The target is a bacterial antibiotic biosynthesis monooxygenase.

Target sequence: MNVYHIWCELKEGARDSEFADAVHAYLGGLKAEGAITGYRLTRRKLGLGHPSLPEWHITIDFEDMAQMDRAFAQVSTRADPVEGLHHAVNSRVGHVFFALYRDFPDPGRVYGEERF

Starting minibinder sequence: GREELRRAIEELLREVAALLDDIVRRAGPRRPEVEAPSLHFYRVLRFLLGQFLAISGQYSDEEAEAIMRRARRDTLREVAEMRHAVLQ

Folding the sequences together gives this model.
Amino acid sequence: MNVYHIWCELKEGARDSEFADAVHAYLGGLKAEGAITGYRLTRRKLGLGHPSLPEWHITIDFEDMAQMDRAFAQVSTRADPVEGLHHAVNSRVGHVFFALYRDFPDPGRVYGEERF
Amino acid sequence: GREELRRAIEELLREVAALLDDIVRRAGPRRPEVEAPSLHFYRVLRFLLGQFLAISGQYSDEEAEAIMRRARRDTLREVAEMRHAVLQ
């Protein structure tokens, strides 16, 4: 499994419920189409955590690089690759950070066998 | 700055494309199970590097350079793993 992480703050004046509705409409639609395997929207609880972590955290699950390539290609039909999120979601986001993670150990890894 | 970062990204993409093309060529003809994953890897990498460039104003030059060194190291390690899996 590959997991795309998005950490973000909302723009001044953006409403939390409208942002959440936009995320669920967009990512829920992608999941229903099979474009992504799953997603989760979370919000900081009780104020604990490193100060650099934004208030909102989204994870998007991809089975493989082929699924990811197809999903990113849908976004790239726009001219700007920064448009990785749907416009309705992206228009509400101020600061954003992203990272790609994968399940570990890698598939097919034998216990005790080292790879690069 | 941004121009140096763009050049570094272009250089990494060229290096990776050359390495992936070599893997596909050495695997032999009619190997879509090698060719297609190589293409998907390259396109995802290109997309993510484009996103990094677009938000690079959030980083100092030193931070962006450190991120690019890590990106090159980790990417080339994964390509080497792909090569090993295909050509052993």

Every structure and binding outcome described here is a computational prediction, not a measurement.

Round 1 makes the replacement R43M in helix 2 of the binder, where Arg43 lies against target Asp69 and forms a salt bridge with it. If R43M is introduced, binding is predicted to stay about the same, and the starting design remains the incumbent, the best design so far. Met43 still rests against Asp69, which suggests that a long, flexible side chain can serve here without a charge.

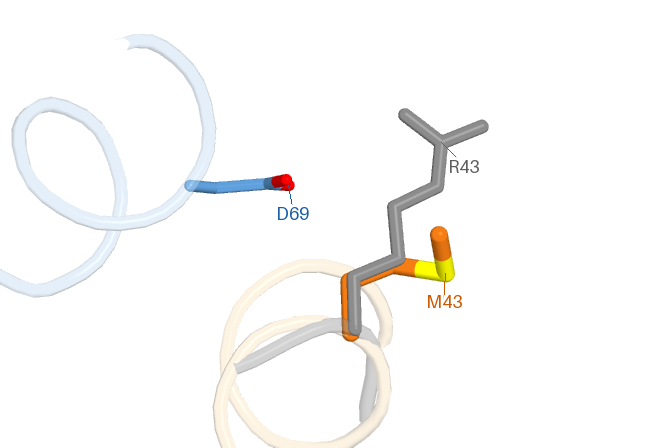
R43M beside target Asp69, with the old side chain in gray, the new one in orange and the target residue in blue. The close-ups each come from a single predicted structure, whose polar contacts are dashed; some don't hold up in repeat predictions, and the text doesn't count them.

Round 2 tests F47Y in helix 2, where Phe47 contacts target Phe72, Val75 and Pro81. Predicted affinity is essentially unaltered, and the replacement is not kept. Tyr47 retains only the contact with Phe72, so the meeting of aromatic rings may be what matters most at this position.

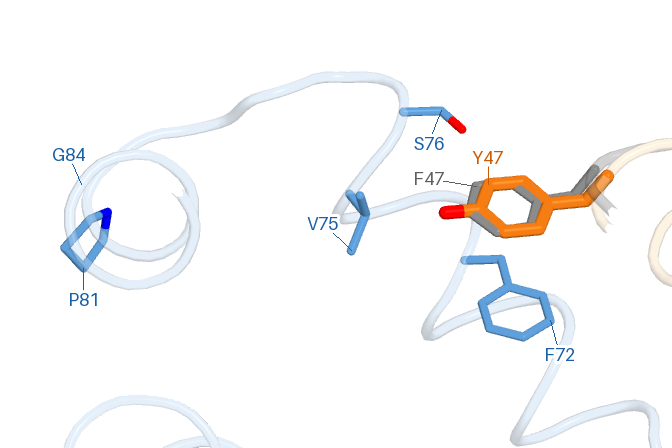
F47Y with target Phe72, Val75 and Pro81.

Round 3 introduces A54V at a helix 2 position that makes no stable contact with the target. The variant outperforms the incumbent in predicted binding and takes its place. Val54 makes no stable target contact either, so the contacts do not explain the gain.

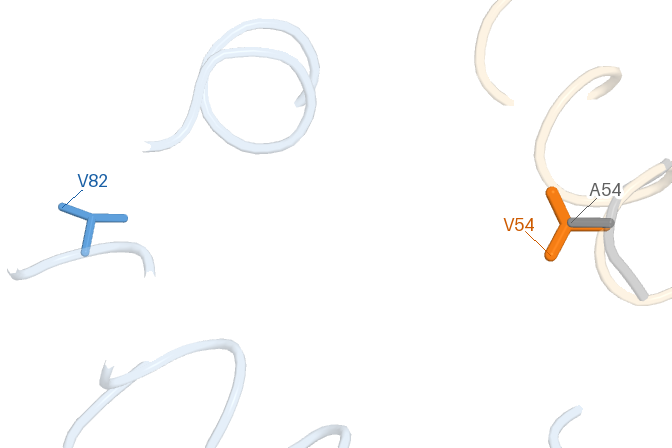
A54V with target Val82.

Round 4 combines P37D in helix 2 with E78F and M82Y in helix 3. Glu78 forms a salt bridge with target Arg102, while Pro37 and Met82 have no lasting partner on the target. These replacements greatly boost predicted affinity, and all are carried forward.

The binder shifts its pose and engages the target's C-terminal loop. Asp37 and Tyr82 both lie against target Arg115 and Phe116, Asp37 hydrogen-bonds to the Phe116 backbone, and Phe78 contacts target Arg102 and Phe116. Elsewhere, binder Leu20 reaches Phe116, and binder Arg30 touches target Gly112 and pairs with Glu114. The gain probably comes from surrounding the terminal phenylalanine with nonpolar surface while polar groups secure the loop, though no single replacement can be credited.

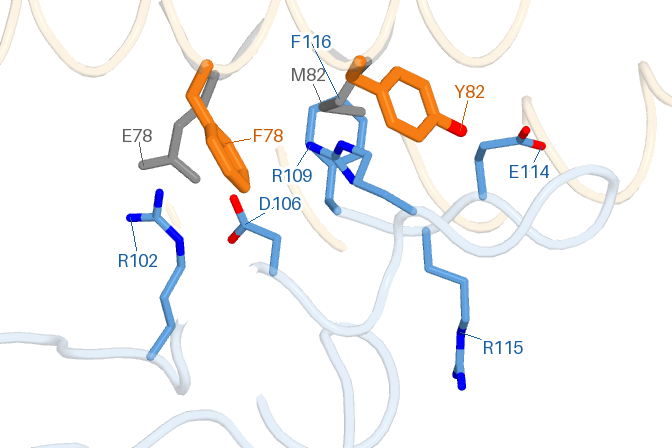
E78F and M82Y with target Arg102, Arg115 and Phe116.

Round 5 tries R43V, again replacing the arginine that pairs with target Asp69. With valine in place, the binder is expected to bind far worse, and the incumbent stays. Val43 touches Asp69 without a salt bridge, binder Arg30 loses target Gly112 and Glu114, and binder Asp37 loses Arg115. Since methionine is tolerated in round 1, valine's short, branched shape may matter more than its lack of charge, although the two are tested in different backgrounds.

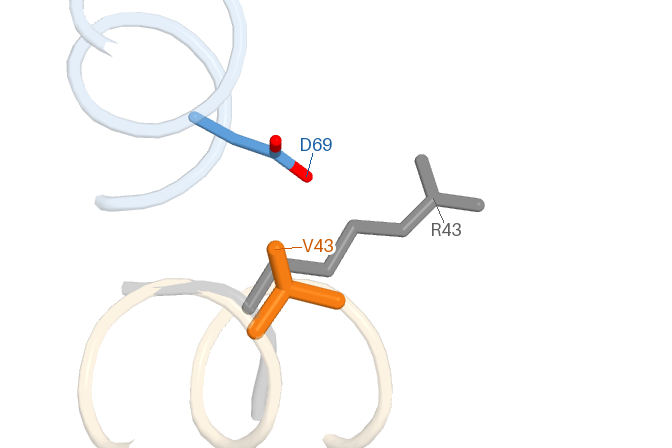
R43V with target Asp69.

Round 6 brings together R30E, H40N and Y59E. In the incumbent, Arg30 engages target Gly112 and Glu114, His40 sits against target Met65 and Ala66 and hydrogen-bonds to Asp69, and the loop residue Tyr59 rests on target Phe97. If this set is introduced, predicted binding weakens sharply, so it is dropped.

Asn40 preserves the histidine's contacts, but Glu30 has no stable partner and Glu59 only grazes Phe97. Repulsion from Glu114 and the loss of aromatic packing are both plausible causes, which this round cannot separate.

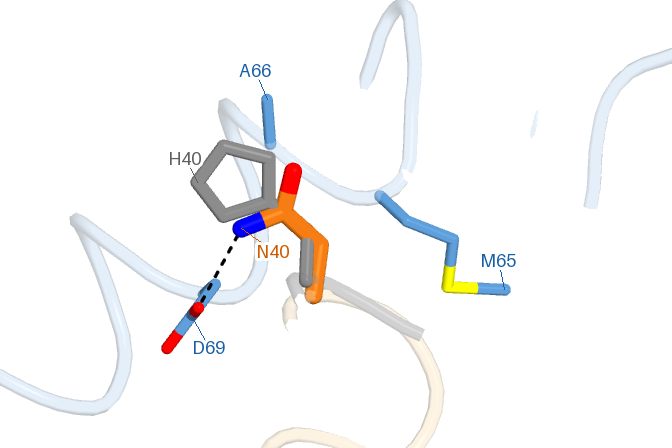
H40N with target Met65, Ala66 and Asp69.

Round 7 applies L48G, I55D and E81D. Leu48 nestles among target Tyr4, Phe72 and Leu100, Ile55 contacts target Phe98, and Glu81 lies near the similarly charged target Asp106. Predicted affinity is severely compromised, and the incumbent is retained. The variant cannot be placed reliably on the target, so its contacts are unknown. Glycine removes a hydrophobic side chain and tends to destabilize helices, while aspartate brings charge to a nonpolar surface, and either could undermine the interface.

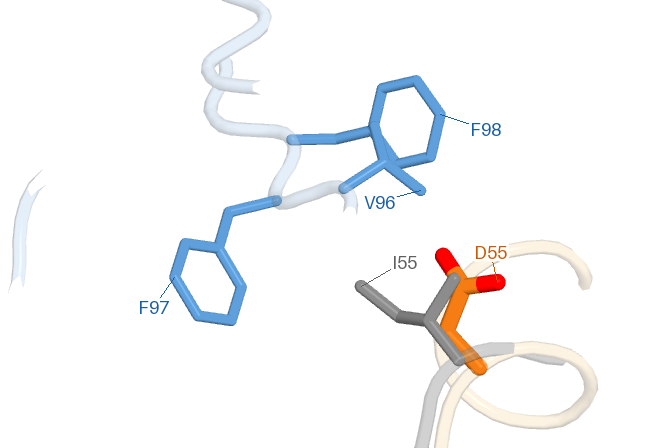
I55D with target Val96, Phe97 and Phe98.

Round 8 makes D37P, S38A and Y82M. Asp37 and Tyr82 contact target Arg115 and Phe116, and Ser38 brushes Phe116. The set falls far below the incumbent in predicted binding and is discarded.

Pro37 and Ala38 make no lasting target contact, and Met82 keeps only Phe116. Binder Leu20, Arg30 and Phe78 also lose their packing against target Phe116, Gly112 and Arg102, respectively. Phe78 is still present, so it apparently cannot sustain the full grip on the loop when these other positions change.

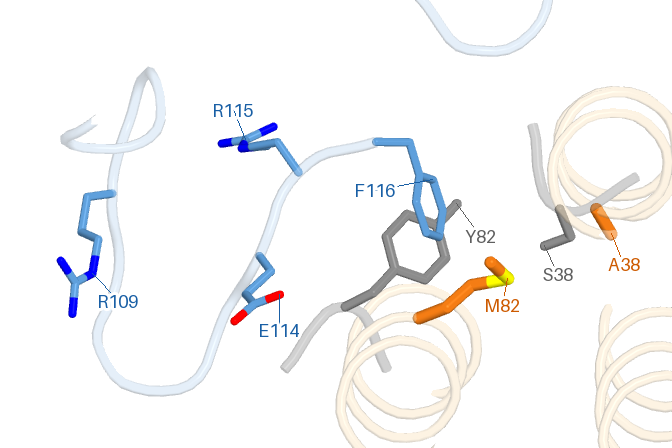
Y82M and S38A with target Arg115 and Phe116.

Round 9 tests R43Y at the binder's salt bridge to target Asp69. The replacement strongly compromises predicted affinity and is not adopted. Tyr43 scarcely reaches Asp69. Binder Gln51 and Ala85 gain contacts with target Val82 and Glu114, respectively, but binder Arg30 releases the loop and Asp37 loses its hydrogen bond. Taken with methionine and valine, this suggests that position 43 suits a long, flexible chain better than a ring or a short branch.

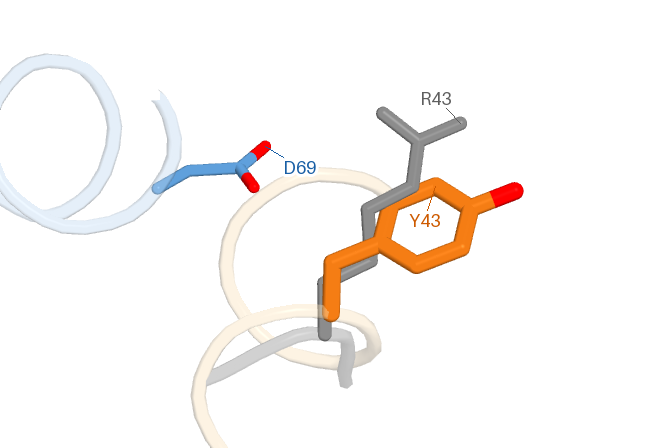
R43Y with target Asp69.

Round 10 revisits F47Y, now in a design where Phe47 contacts only target Phe72. With tyrosine in place, the binder is expected to bind about equally well, and the incumbent keeps Phe47. Tyr47 also lies against Phe72, so the added hydroxyl seems to make little difference in either background.

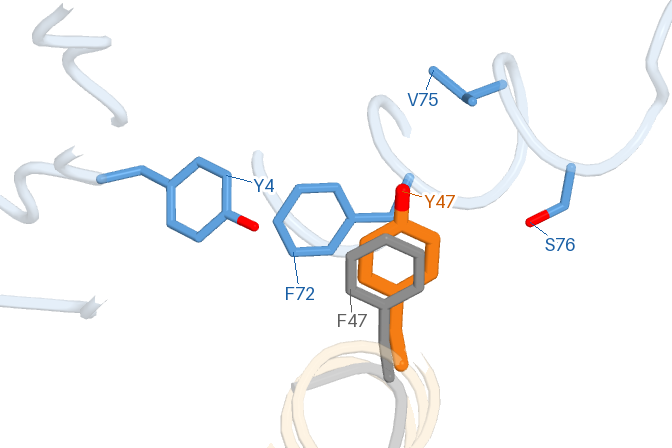
F47Y with target Tyr4, Phe72, Val75 and Ser76.

Round 11 joins F47Y to R69E and F78E. Phe47 touches target Phe72, binder Arg69 in helix 3 has no stable target contact, and Phe78 lies against target Arg102 and Phe116. If these replacements are introduced, binding is predicted to weaken, and the incumbent stands.

Tyr47 keeps its contact and Glu69 makes none. Glu78 forms a salt bridge with Arg102 but gives up Phe116, while binder Glu81 gains a salt bridge with target Arg109. Because F47Y alone is neutral, the likeliest reading is that these charge pairs do not make up for the ring at position 78, though R69E may contribute.

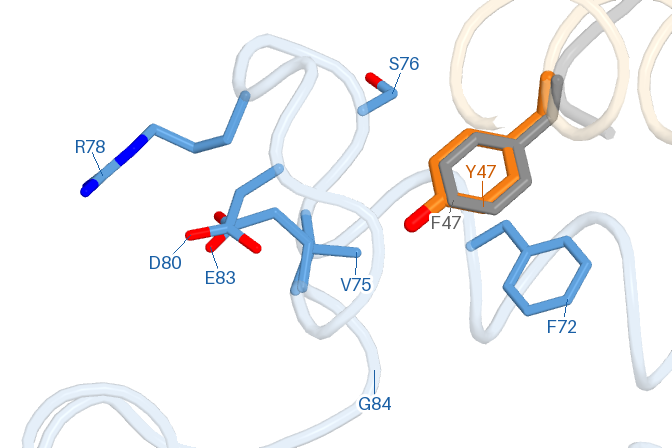
F47Y with target Phe72, Val75 and Ser76.

Round 12 introduces E33R in helix 2, where Glu33 lightly touches target Gly112. Computed affinity is about unchanged, and the replacement is not carried forward. Arg33 contacts target Gly112 and Glu113, hydrogen-bonds to the backbone of Gly112 and Glu114, and forms a salt bridge with Glu114. Binder Arg30 meanwhile loses Gly112, so the new arginine may partly duplicate a role that is already filled.

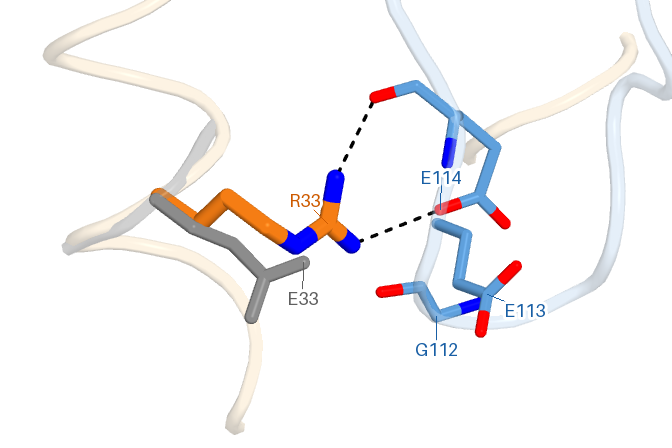
E33R with target Gly112, Glu113 and Glu114.

Round 13 tries F41V in helix 2, where Phe41 spans target Met65 and Phe116. In predicted binding the variant underperforms the incumbent by a wide margin and is set aside. Val41 reaches only Met65. Binder Leu20 also loses Phe116 and binder Arg30 leaves the loop, although binder Glu81 gains a salt bridge with target Arg102. This isolated replacement suggests that the large ring helps hold the target's terminal residue next to its helix.

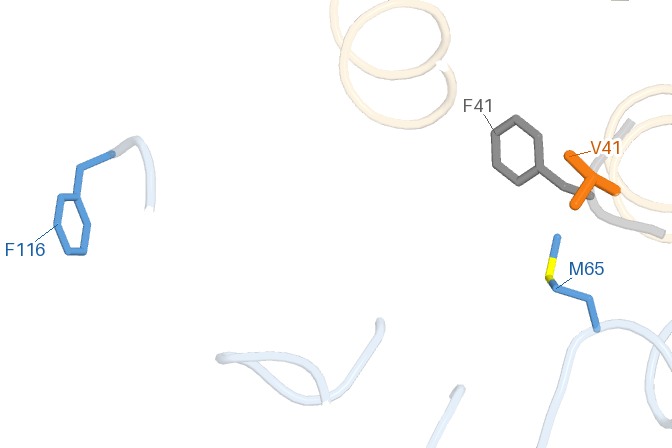
F41V with target Met65 and Phe116.

Round 14 combines F41Y, F78D and Y82F. Phe41, Phe78 and Tyr82 all contact target Phe116, along with target Met65, Arg102 and Arg115, respectively. The replacements greatly reduce predicted affinity, and none is kept.

Tyr41 retains only Met65, Asp78 just brushes Arg102, and Phe82 has no stable target contact. Binder Arg30 detaches from the loop, and Asp37 loses target Arg115. The pocket around Phe116 appears to come apart, but the share due to each replacement is unresolved.

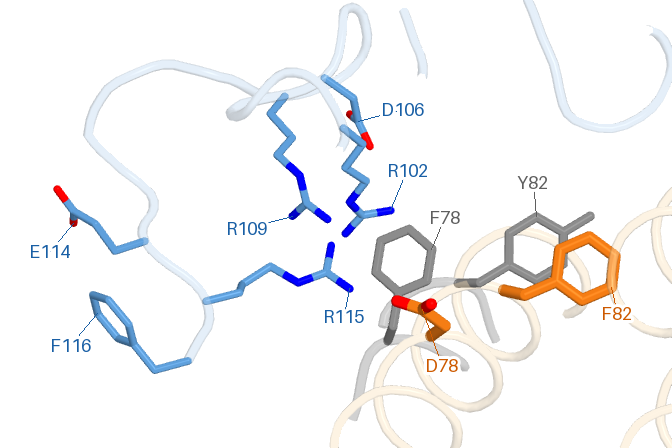
F78D and Y82F with target Arg102, Arg115 and Phe116.

Round 15 applies R30E, F41M and Y82F. Beforehand, Arg30 engages target Gly112 and Glu114, Phe41 touches target Met65 and Phe116, and Tyr82 touches target Arg115 and Phe116. With this set in place, the binder is expected to bind much more weakly, and the incumbent remains.

Glu30 and Phe82 have no lasting partners, and Met41 keeps only Met65. Binder Leu20 loses Phe116, and binder Asp37 loses both Arg115 and its hydrogen bond. New salt bridges from binder Glu81 to target Arg102 and Arg109 apparently cannot offset the loosened loop. Phe82 again fails to engage, hinting at a role for the tyrosine hydroxyl, but in both cases other replacements accompany it.

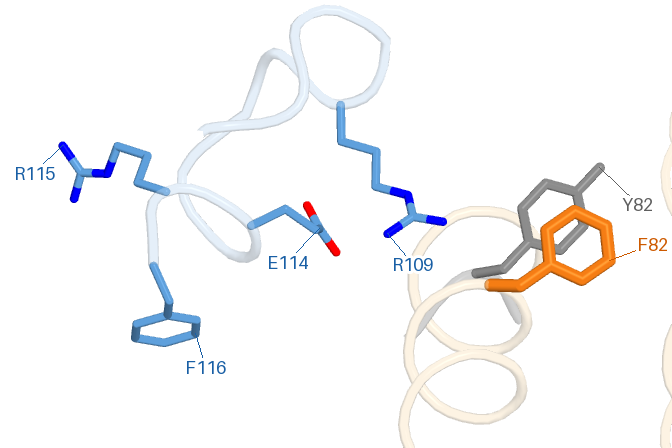
Y82F with target Glu114, Arg115 and Phe116.

Round 16 makes I55L, Q58R and Y82S. Ile55 rests on target Phe98, Gln58 hydrogen-bonds to target His95 and the Val96 backbone, and Tyr82 contacts target Arg115 and Phe116. If these replacements are introduced, modelled binding weakens greatly, and the incumbent is unchanged.

Leu55 keeps Phe98, but Arg58 only skims target Gly94 and His95, and Ser82 retains Phe116 alone. Binder Gln51 gains a hydrogen bond to target Tyr4 and a contact with target Val82, while binder Arg30 releases the loop and Asp37 loses Arg115. The lost hydrogen bonds to the target strand and the smaller side chain at position 82 may both contribute.

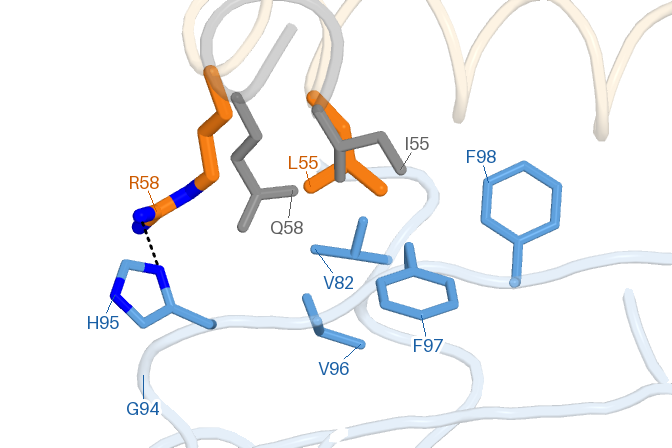
Q58R and I55L with target Gly94, His95, Val96 and Phe98.

The best design overall is that of round 4, which carries P37D, A54V, E78F and M82Y. It is predicted to bind far better than the starting design, and its interface is modelled with confidence.

Final sequence: GREELRRAIEELLREVAALLDDIVRRAGPRRPEVEADSLHFYRVLRFLLGQFLVISGQYSDEEAEAIMRRARRDTLRFVAEYRHAVLQ

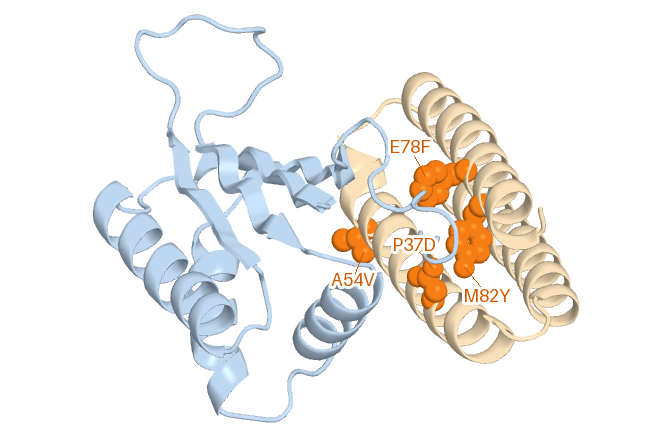
The whole final complex, with the target in pale blue, the binder in pale orange and the side chains that differ from the start as orange spheres.

The predictions favor a binder that covers the target's hydrophobic helix and strand surface and also grips its C-terminal loop. Along binder helix 2, nonpolar Val44, Leu48 and Ile55 cover a patch that includes target Met65, Met68, Phe72, Phe98 and Leu100, and position 47 accepts phenylalanine or tyrosine. Polar residues flank this patch, with binder His40 and Arg43 at target Asp69 and binder Gln58 at target His95 and Val96, while binder Tyr59 adds a ring against target Phe97. Position 43 appears to need a long, flexible side chain, and valine is favored over alanine at 54 for reasons the contacts do not reveal.

At the loop, the favored arrangement surrounds target Phe116 with binder Leu20, Phe41, Phe78 and Tyr82, with Asp37 bonding to its backbone and Arg30 pairing with target Glu114. Of these, only Phe41 is supported by a replacement tested alone. The predictions disfavor valine at 41 and valine or tyrosine at 43, as well as combinations that strip rings from this pocket, reverse the charge at 30, or put glycine and aspartate into the hydrophobic face. Extra salt bridges do not rescue predicted binding in any variant that gives up packing around Phe116.